# Mutating a minibinder against a DUF2200 family protein

The target was a bacterial DUF2200 family protein: MDNTRVYRMTFASVYPHYMAKAEKKGRTKTEVDEIIFWLTGYDAEALQEHINKKTDFEQFFTQAPQINPNVEDIEDPLMQRVRYLDKLIDELAKGKSTKKILRR

We started from this 94-residue minibinder: MSKEEIKEKIVERMLELVKKAKKKYFEKKGKSEEEKFDVEAYLFVEFPSAFFDPKKFKEDAKKYKKFKKFVEELEKHPELAEEIFDEIIERYQQ

Folding the sequences together gives this model.
Amino acid sequence: MDNTRVYRMTFASVYPHYMAKAEKKGRTKTEVDEIIFWLTGYDAEALQEHINKKTDFEQFFTQAPQINPNVEDIEDPLMQRVRYLDKLIDELAKGKSTKKILRR
Amino acid sequence: MSKEEIKEKIVERMLELVKKAKKKYFEKKGKSEEEKFDVEAYLFVEFPSAFFDPKKFKEDAKKYKKFKKFVEELEKHPELAEEIFDEIIERYQQ
């Protein structure tokens, strides 16, 4: 699989599908956003700006104020961050509480 | 069942999923003339294991009753998952 395909995807194009996945299982926008804030260090204003600018995943994660350091097992650090976000949203959709998802 | 027959049946079922997802997307979100339904992003979110590693399609497919019959065949032909995703993306962006 060519990782370039993932790098060129925009956060704006993916975000609605994360939202739909979570909402299908009764979760909320606030919960989805909280996961993203925790993982990246962005706040709501920054997140909306990336949506408006159609920032691709490479820049989205490169520009993040922080990235949770507990991402492992993948040689490509960008792919690790992308897969971790995806994992956290999947946990939310499966009913896990945000308290447990946000490894605080 | 031949490799090509398996691919065709899975593509058909995935196109059904995509069609339903697209309908819900525009009904709930309202209409946006500038915004396309990004099928690649949809596949990325709904089939994340297969998107990163085609050999893991079964991890994602377990969620969908319509794919259970084909999980074993996909394990034998892991390259099909990528071919299927490429086919769906190509058809939908036309």

All structures and binding outcomes here were computed rather than measured, so take them as predictions.

1. With Asp86→Gly applied in the binder's helix 6, predicted binding was about the same. The aspartate had formed a salt bridge with target Arg5, whereas glycine made no lasting contact, and binder Glu82 also left target Met1. That bridge seemed dispensable here, and the starting design remained the running best.

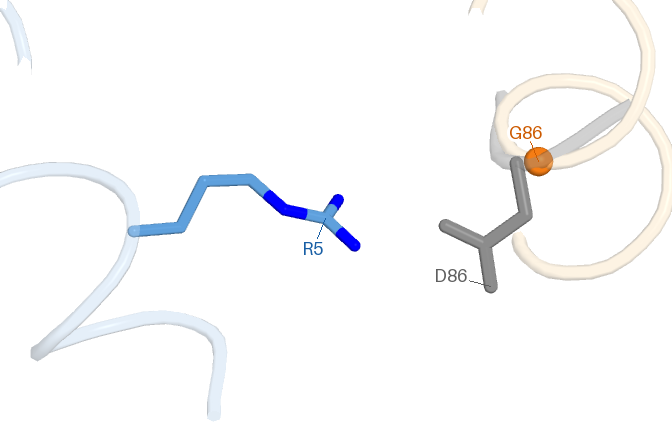
Asp86→Gly beside target Arg5, with the old side chain in gray, the new residue in orange and the target in blue. In every panel, a dashed line is a polar contact in that particular model; some don't hold up in repeat predictions, and the text doesn't count them.

2. After Tyr42→Leu in helix 2, the modelled interface was about as stable as before. Leucine lay against target His17 as tyrosine had, suggesting that this contact did not require an aromatic ring. Binder Phe52 also reached target Val82, but the mutation was not kept.

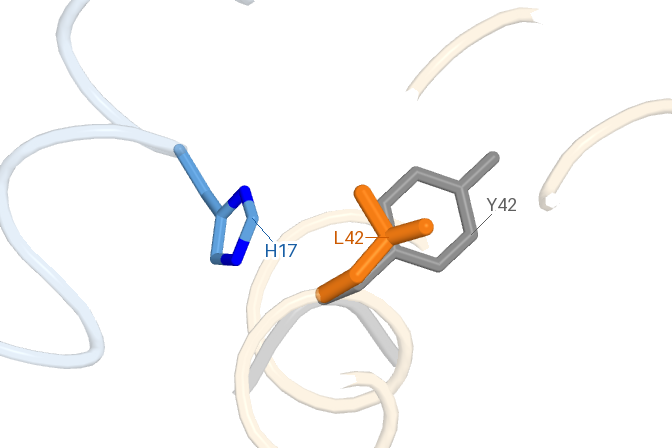
Tyr42→Leu beside target His17.

3. Phe51→Tyr, in helix 3, was predicted to enhance affinity and became the running best. The ring stayed on target Val6 and Met9 and traded target Arg5 for Met1. Elsewhere, binder Glu82 gained a salt bridge with target Arg5, binder Phe52 met target Asp86, and binder Lys63 no longer sat near the like charge of target Lys21. Tyrosine may have preserved the nonpolar packing while its hydroxyl suited a more exposed edge.

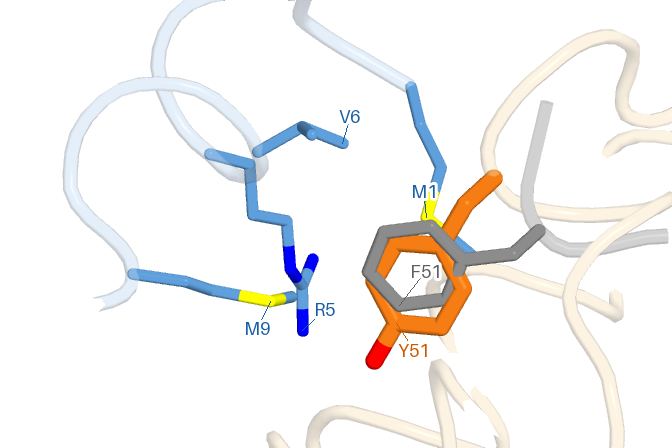
Phe51→Tyr among target Met1, Arg5, Val6 and Met9.

4. Against a variant with Asp38→Gln in a loop, Ala41→Gln in helix 2 and Asp86→Trp in helix 6, the running best was predicted to be by far the better binder. Binder Asp38 had touched target Ser13 and made a backbone hydrogen bond to target His17, binder Ala41 had rested on target Ser13 and Val14, and binder Asp86 had paired with target Arg5. The variant could not be placed reliably on the target. Added bulk was a possible cause, but no single mutation could be blamed.

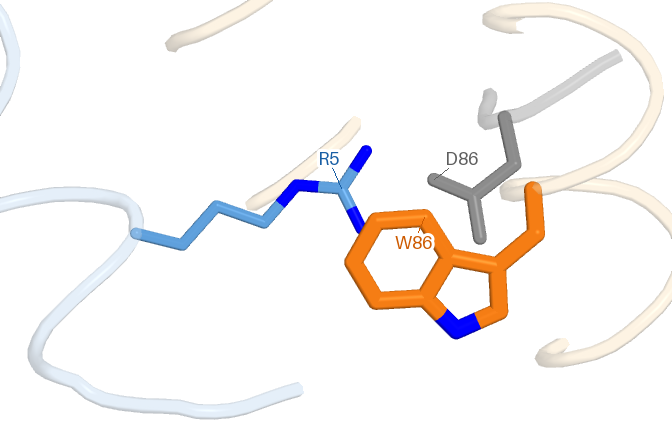
Asp86→Trp near target Arg5, overlaid on the earlier design's pose.

5. The variant combining Tyr25→Phe, Phe44→Trp and Ala50→Lys, in helices 1, 2 and 3, showed reduced predicted binding. Binder Phe25 stayed on target Pro16 and His17, while binder Lys50 lost alanine's faint contact with target Met1. The tryptophan kept target Val6, Met9 and Val82 and hydrogen-bonded to target Tyr18, but gave up target Val14. Among other shifts, binder Tyr51 left target Met9, and binder Glu82 lost its bridge to target Arg5. Perhaps the larger ring unsettled this hydrophobic patch, though it was never tested alone.

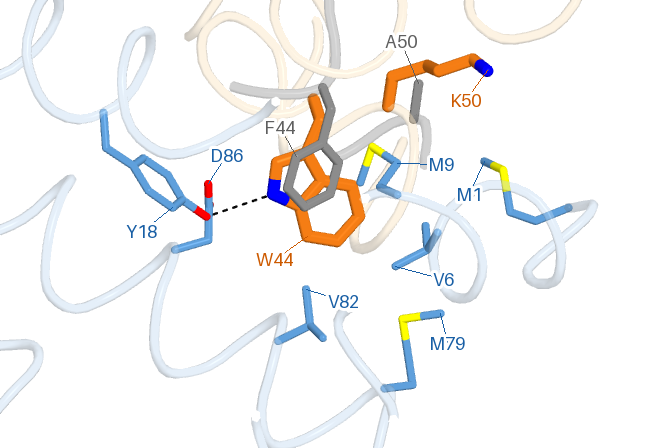
Phe44→Trp and Ala50→Lys, with target residues including Met1, Val6, Met9, Tyr18 and Val82.

6. With Ala41→Asp applied by itself in helix 2, predicted binding was greatly reduced. Alanine's methyl group had fitted against target Ser13 and Val14, and the variant had no dependable binding position. Burying a charge can be costly, which may have mattered in this particular sequence.

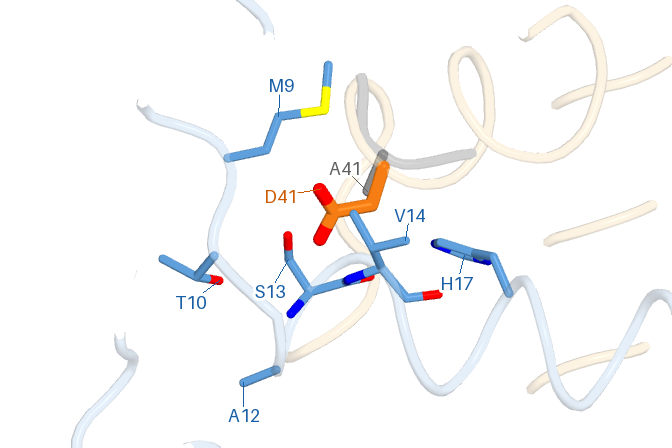
Ala41→Asp near target Ser13, Val14 and His17, overlaid on the earlier design's pose.

7. After Phe85→Ile in helix 6, the modelled interface was more stable, and the mutation joined Tyr51 in the running best. Phenylalanine had leaned on target Met1, whereas the smaller, branched isoleucine only grazed target Arg5. Binder Asp38 also lost its backbone hydrogen bond to target His17, so the contacts did not explain the gain.

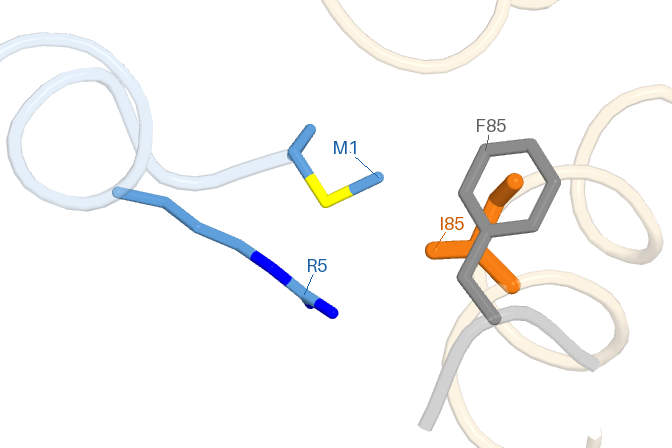
Phe85→Ile beside target Met1 and Arg5.

8. Glu40→Asn and Glu46→Met in helix 2, together with Ile85→Gln in helix 6, were predicted to lower affinity. Binder Glu40 had lain against target Arg5 and Met9 and formed a salt bridge with the arginine, but the shorter, neutral asparagine hardly reached either. The new methionine lost a glancing contact with target Lys21, and the glutamine still brushed target Arg5. Binder Glu82 lost its bridge to that arginine too, so weaker charge pairing was a plausible cost of the combination.

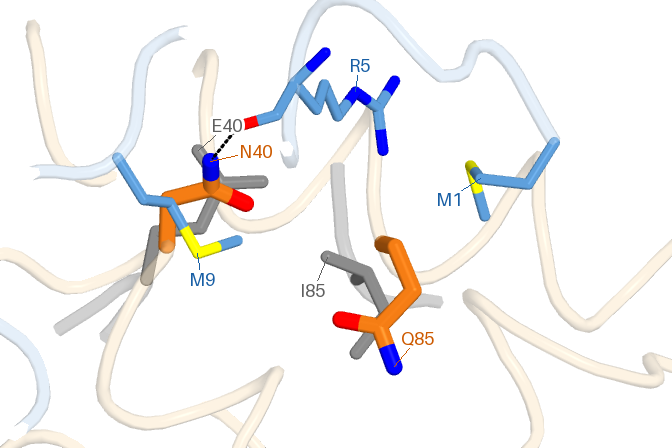
Glu40→Asn and Ile85→Gln with target Met1, Arg5 and Met9.

9. When Lys29→Tyr in helix 1, Ala41→Asp in helix 2 and Ile88→Leu in helix 6 went ahead, the running best was outperformed in predicted binding, and all three were carried forward. Tyrosine settled against target Pro16, where lysine had made no lasting contact. Aspartate touched target Ser13 and Val14 and hydrogen-bonded to the serine, while binder position 88 stayed off the target. A few contacts went, including that of binder Phe44 with target Val14. Notice that the same aspartate had been very costly in step 6. Ring packing on proline may have supported an arrangement that accommodated it, but no variant isolated that effect.

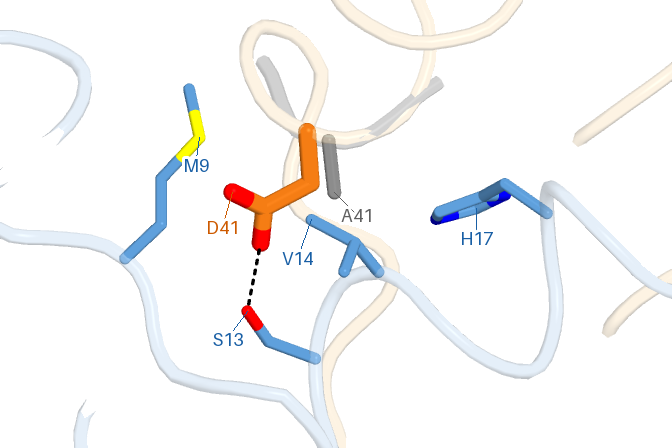
Ala41→Asp among target Met9, Ser13, Val14 and His17.

10. The Lys58→Tyr variant, mutated in helix 4, showed reduced predicted binding. Neither side chain engaged the target consistently. Target Arg5 gained salt bridges with binder Asp38 and Asp41 and lost the one with binder Asp86, but the contacts offered no clear reason for the decline.

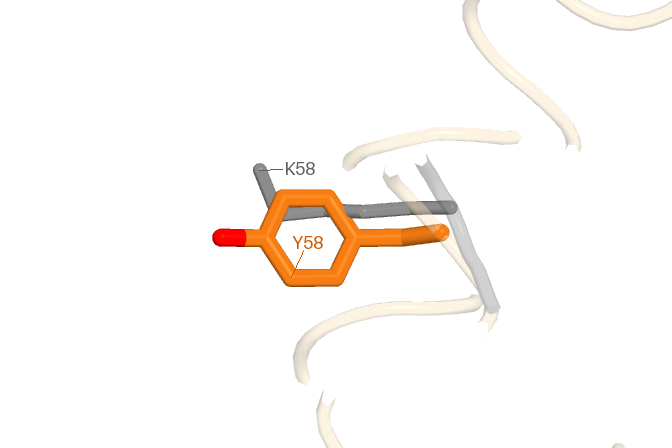
Lys58→Tyr, with no target residue near enough to draw.

11. With Glu46→Gln, Pro48→Leu and Glu82→Asp applied in helices 2, 3 and 6, predicted binding fell sharply. Binder Glu46 had skimmed target His17, Lys21 and Lys24, binder Pro48 had rested on target Asp86, and binder Glu82 on target Met1. No trustworthy complex emerged for the variant. Losing a rigid proline, or a negative charge near lysines, might have contributed, as might the shorter acid.

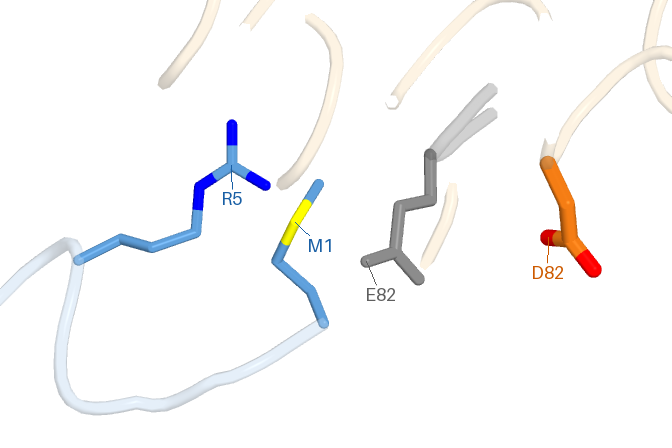
Glu82→Asp near target Met1 and Arg5, overlaid on the earlier design's pose.

12. After Lys66→Ile in helix 5, the modelled interface was less stable. Neither residue held a contact with the target, and nothing changed elsewhere in the interface, leaving the result unexplained.

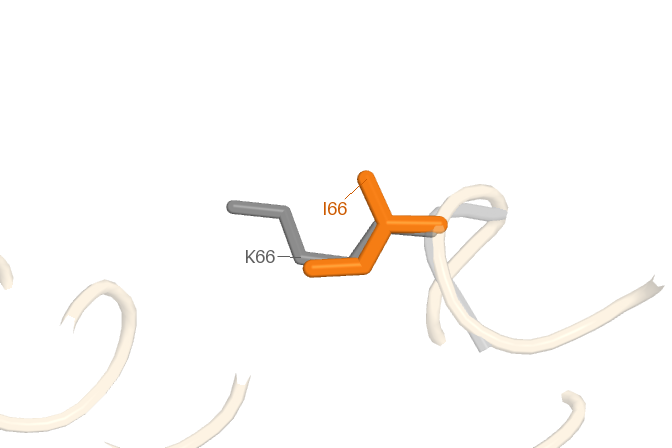
Lys66→Ile, with no target residue within drawing range.

13. Pro48→His, in helix 3, was predicted to lower affinity. Histidine kept proline's contact with target Asp86, added a hydrogen bond to it and reached target Asp90. Meanwhile, binder Phe52 exchanged target Val82 for Asp86, and target Arg5 switched from binder Asp86 to binder Asp41. Proline's compact, rigid shape may have been worth more than the added polar contacts.

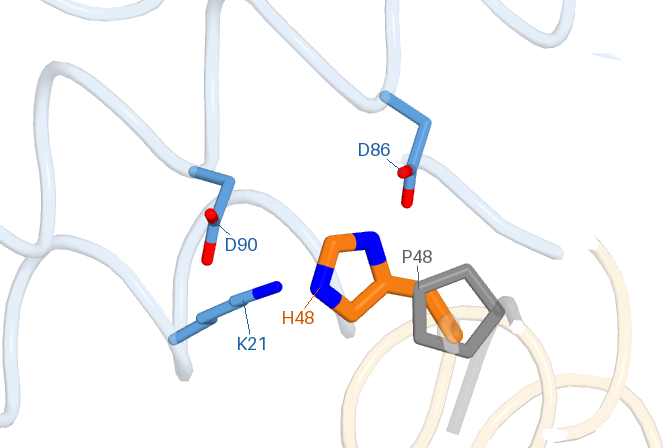
Pro48→His with target Lys21, Asp86 and Asp90.

14. Against a variant with Asp41→Tyr and Tyr42→Asn in helix 2 and Phe52→Met in helix 3, the running best was predicted to bind far better. The original side chains had covered target Ser13 and Val14, target His17, and target Met79, Val82 and Arg83, respectively. The variant's placement was too uncertain to read new contacts. Crowding at the first site and poorer packing at the others were possible causes that could not be separated.

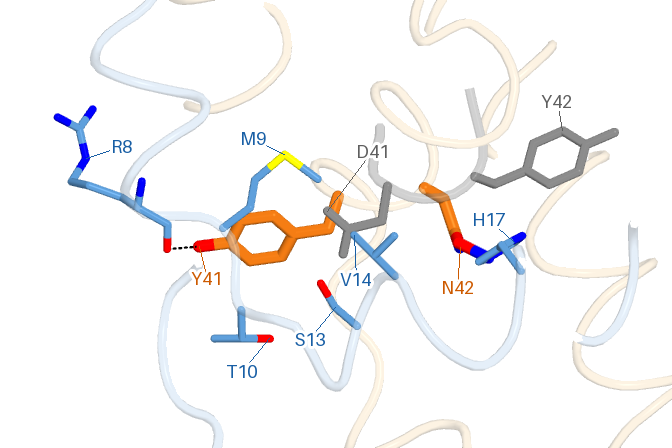
Asp41→Tyr and Tyr42→Asn, with target residues including Ser13, Val14 and His17.

15. The Glu82→Ile variant, mutated in helix 6, showed much weaker predicted binding. Glutamate had lain against target Met1, whereas isoleucine lay against target Arg5. Binder Tyr51 and Ile85 also came off that methionine. New nonpolar contacts elsewhere apparently did not make up for releasing the target's N-terminus and removing an acid near its arginine.

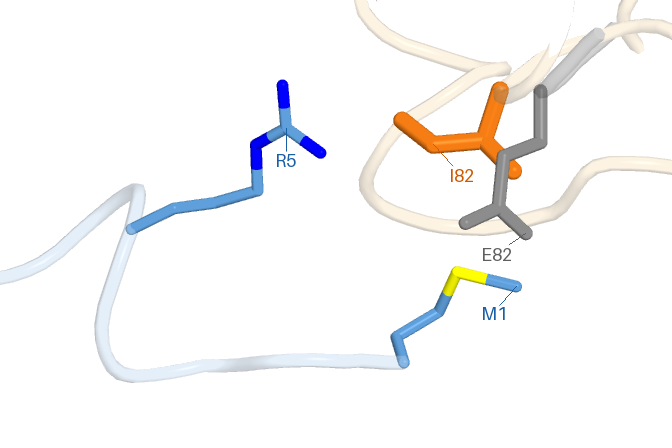
Glu82→Ile beside target Met1 and Arg5.

16. With Tyr51→Lys applied in helix 3, predicted binding was greatly reduced. In the running best, the ring sat against target Met1 and Arg5, and the lysine variant found no convincing fit. Replacing a broad aromatic surface with a positive charge beside arginine probably cost packing and added repulsion.

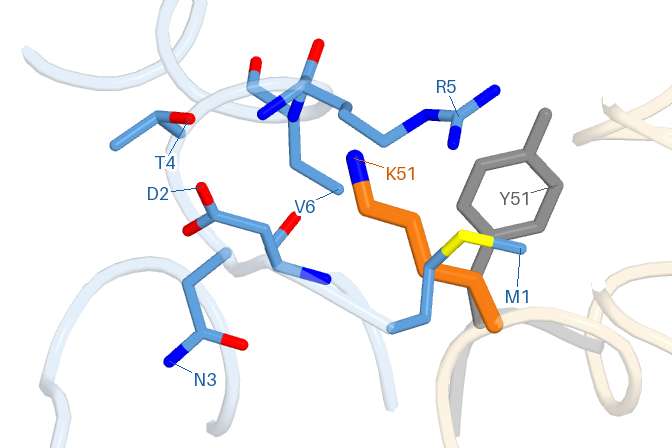
Tyr51→Lys near target Met1, Arg5 and Val6, overlaid on the earlier design's pose.

17. After Glu82→Asp alone in helix 6, the modelled interface was less stable. Aspartate still touched target Met1 and even hydrogen-bonded to its backbone, while target Arg5 left binder Asp86 for binder Asp38 and Asp41. Since the charge was unchanged, glutamate's extra reach may have mattered.

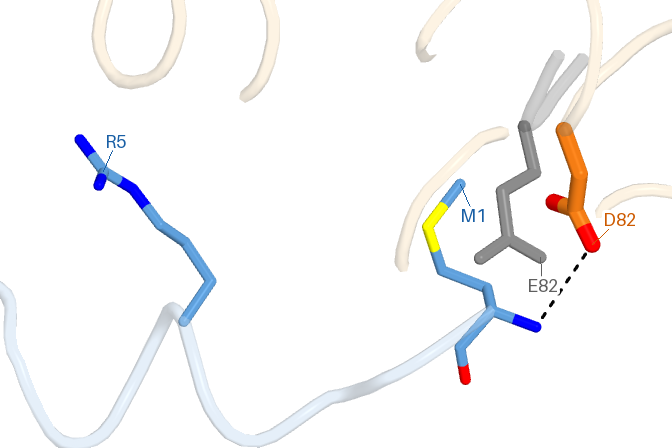
Glu82→Asp beside target Met1 and Arg5.

The best design overall came from step 9 and was predicted to bind far better than the start. It carried Lys29→Tyr, Ala41→Asp, Phe51→Tyr, Phe85→Ile and Ile88→Leu: MSKEEIKEKIVERMLELVKKAKKKYFEKYGKSEEEKFDVEDYLFVEFPSAYFDPKKFKEDAKKYKKFKKFVEELEKHPELAEEIIDELIERYQQ

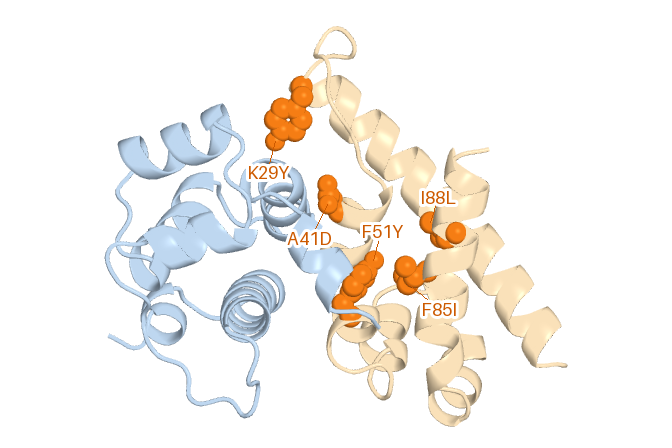
The whole final complex, with the target in pale blue, the binder in pale orange and the mutated side chains as orange spheres.

So what did this target want? The predictions favored a nonpolar center, with binder Phe44 on target Val6, Met9 and Val82, binder Phe52 on target Met79, Val82 and Arg83, and a compact binder Pro48 against target Asp86. Binder Tyr25, Tyr29, Phe37, Tyr42 and Val45 covered the patch around target Pro16 and His17, although leucine served about equally at position 42.

Around target Met1 and Arg5, they favored a binder with tyrosine at 51, isoleucine at 85 and glutamate at 82, and probably at 40 too. Binder Asp86 also paired with that arginine but was dispensable in the starting design. Binder Asp41, hydrogen-bonded to target Ser13, was favored only alongside Tyr29 and Leu88.

The predictions argued against lysine at binder position 51, histidine at 48, and a shorter or nonpolar side chain at 82. They also warned against swapping binder Lys58 or Lys66 for more hydrophobic residues, even without target contact, and against judging a mutation by its new hydrogen bonds alone.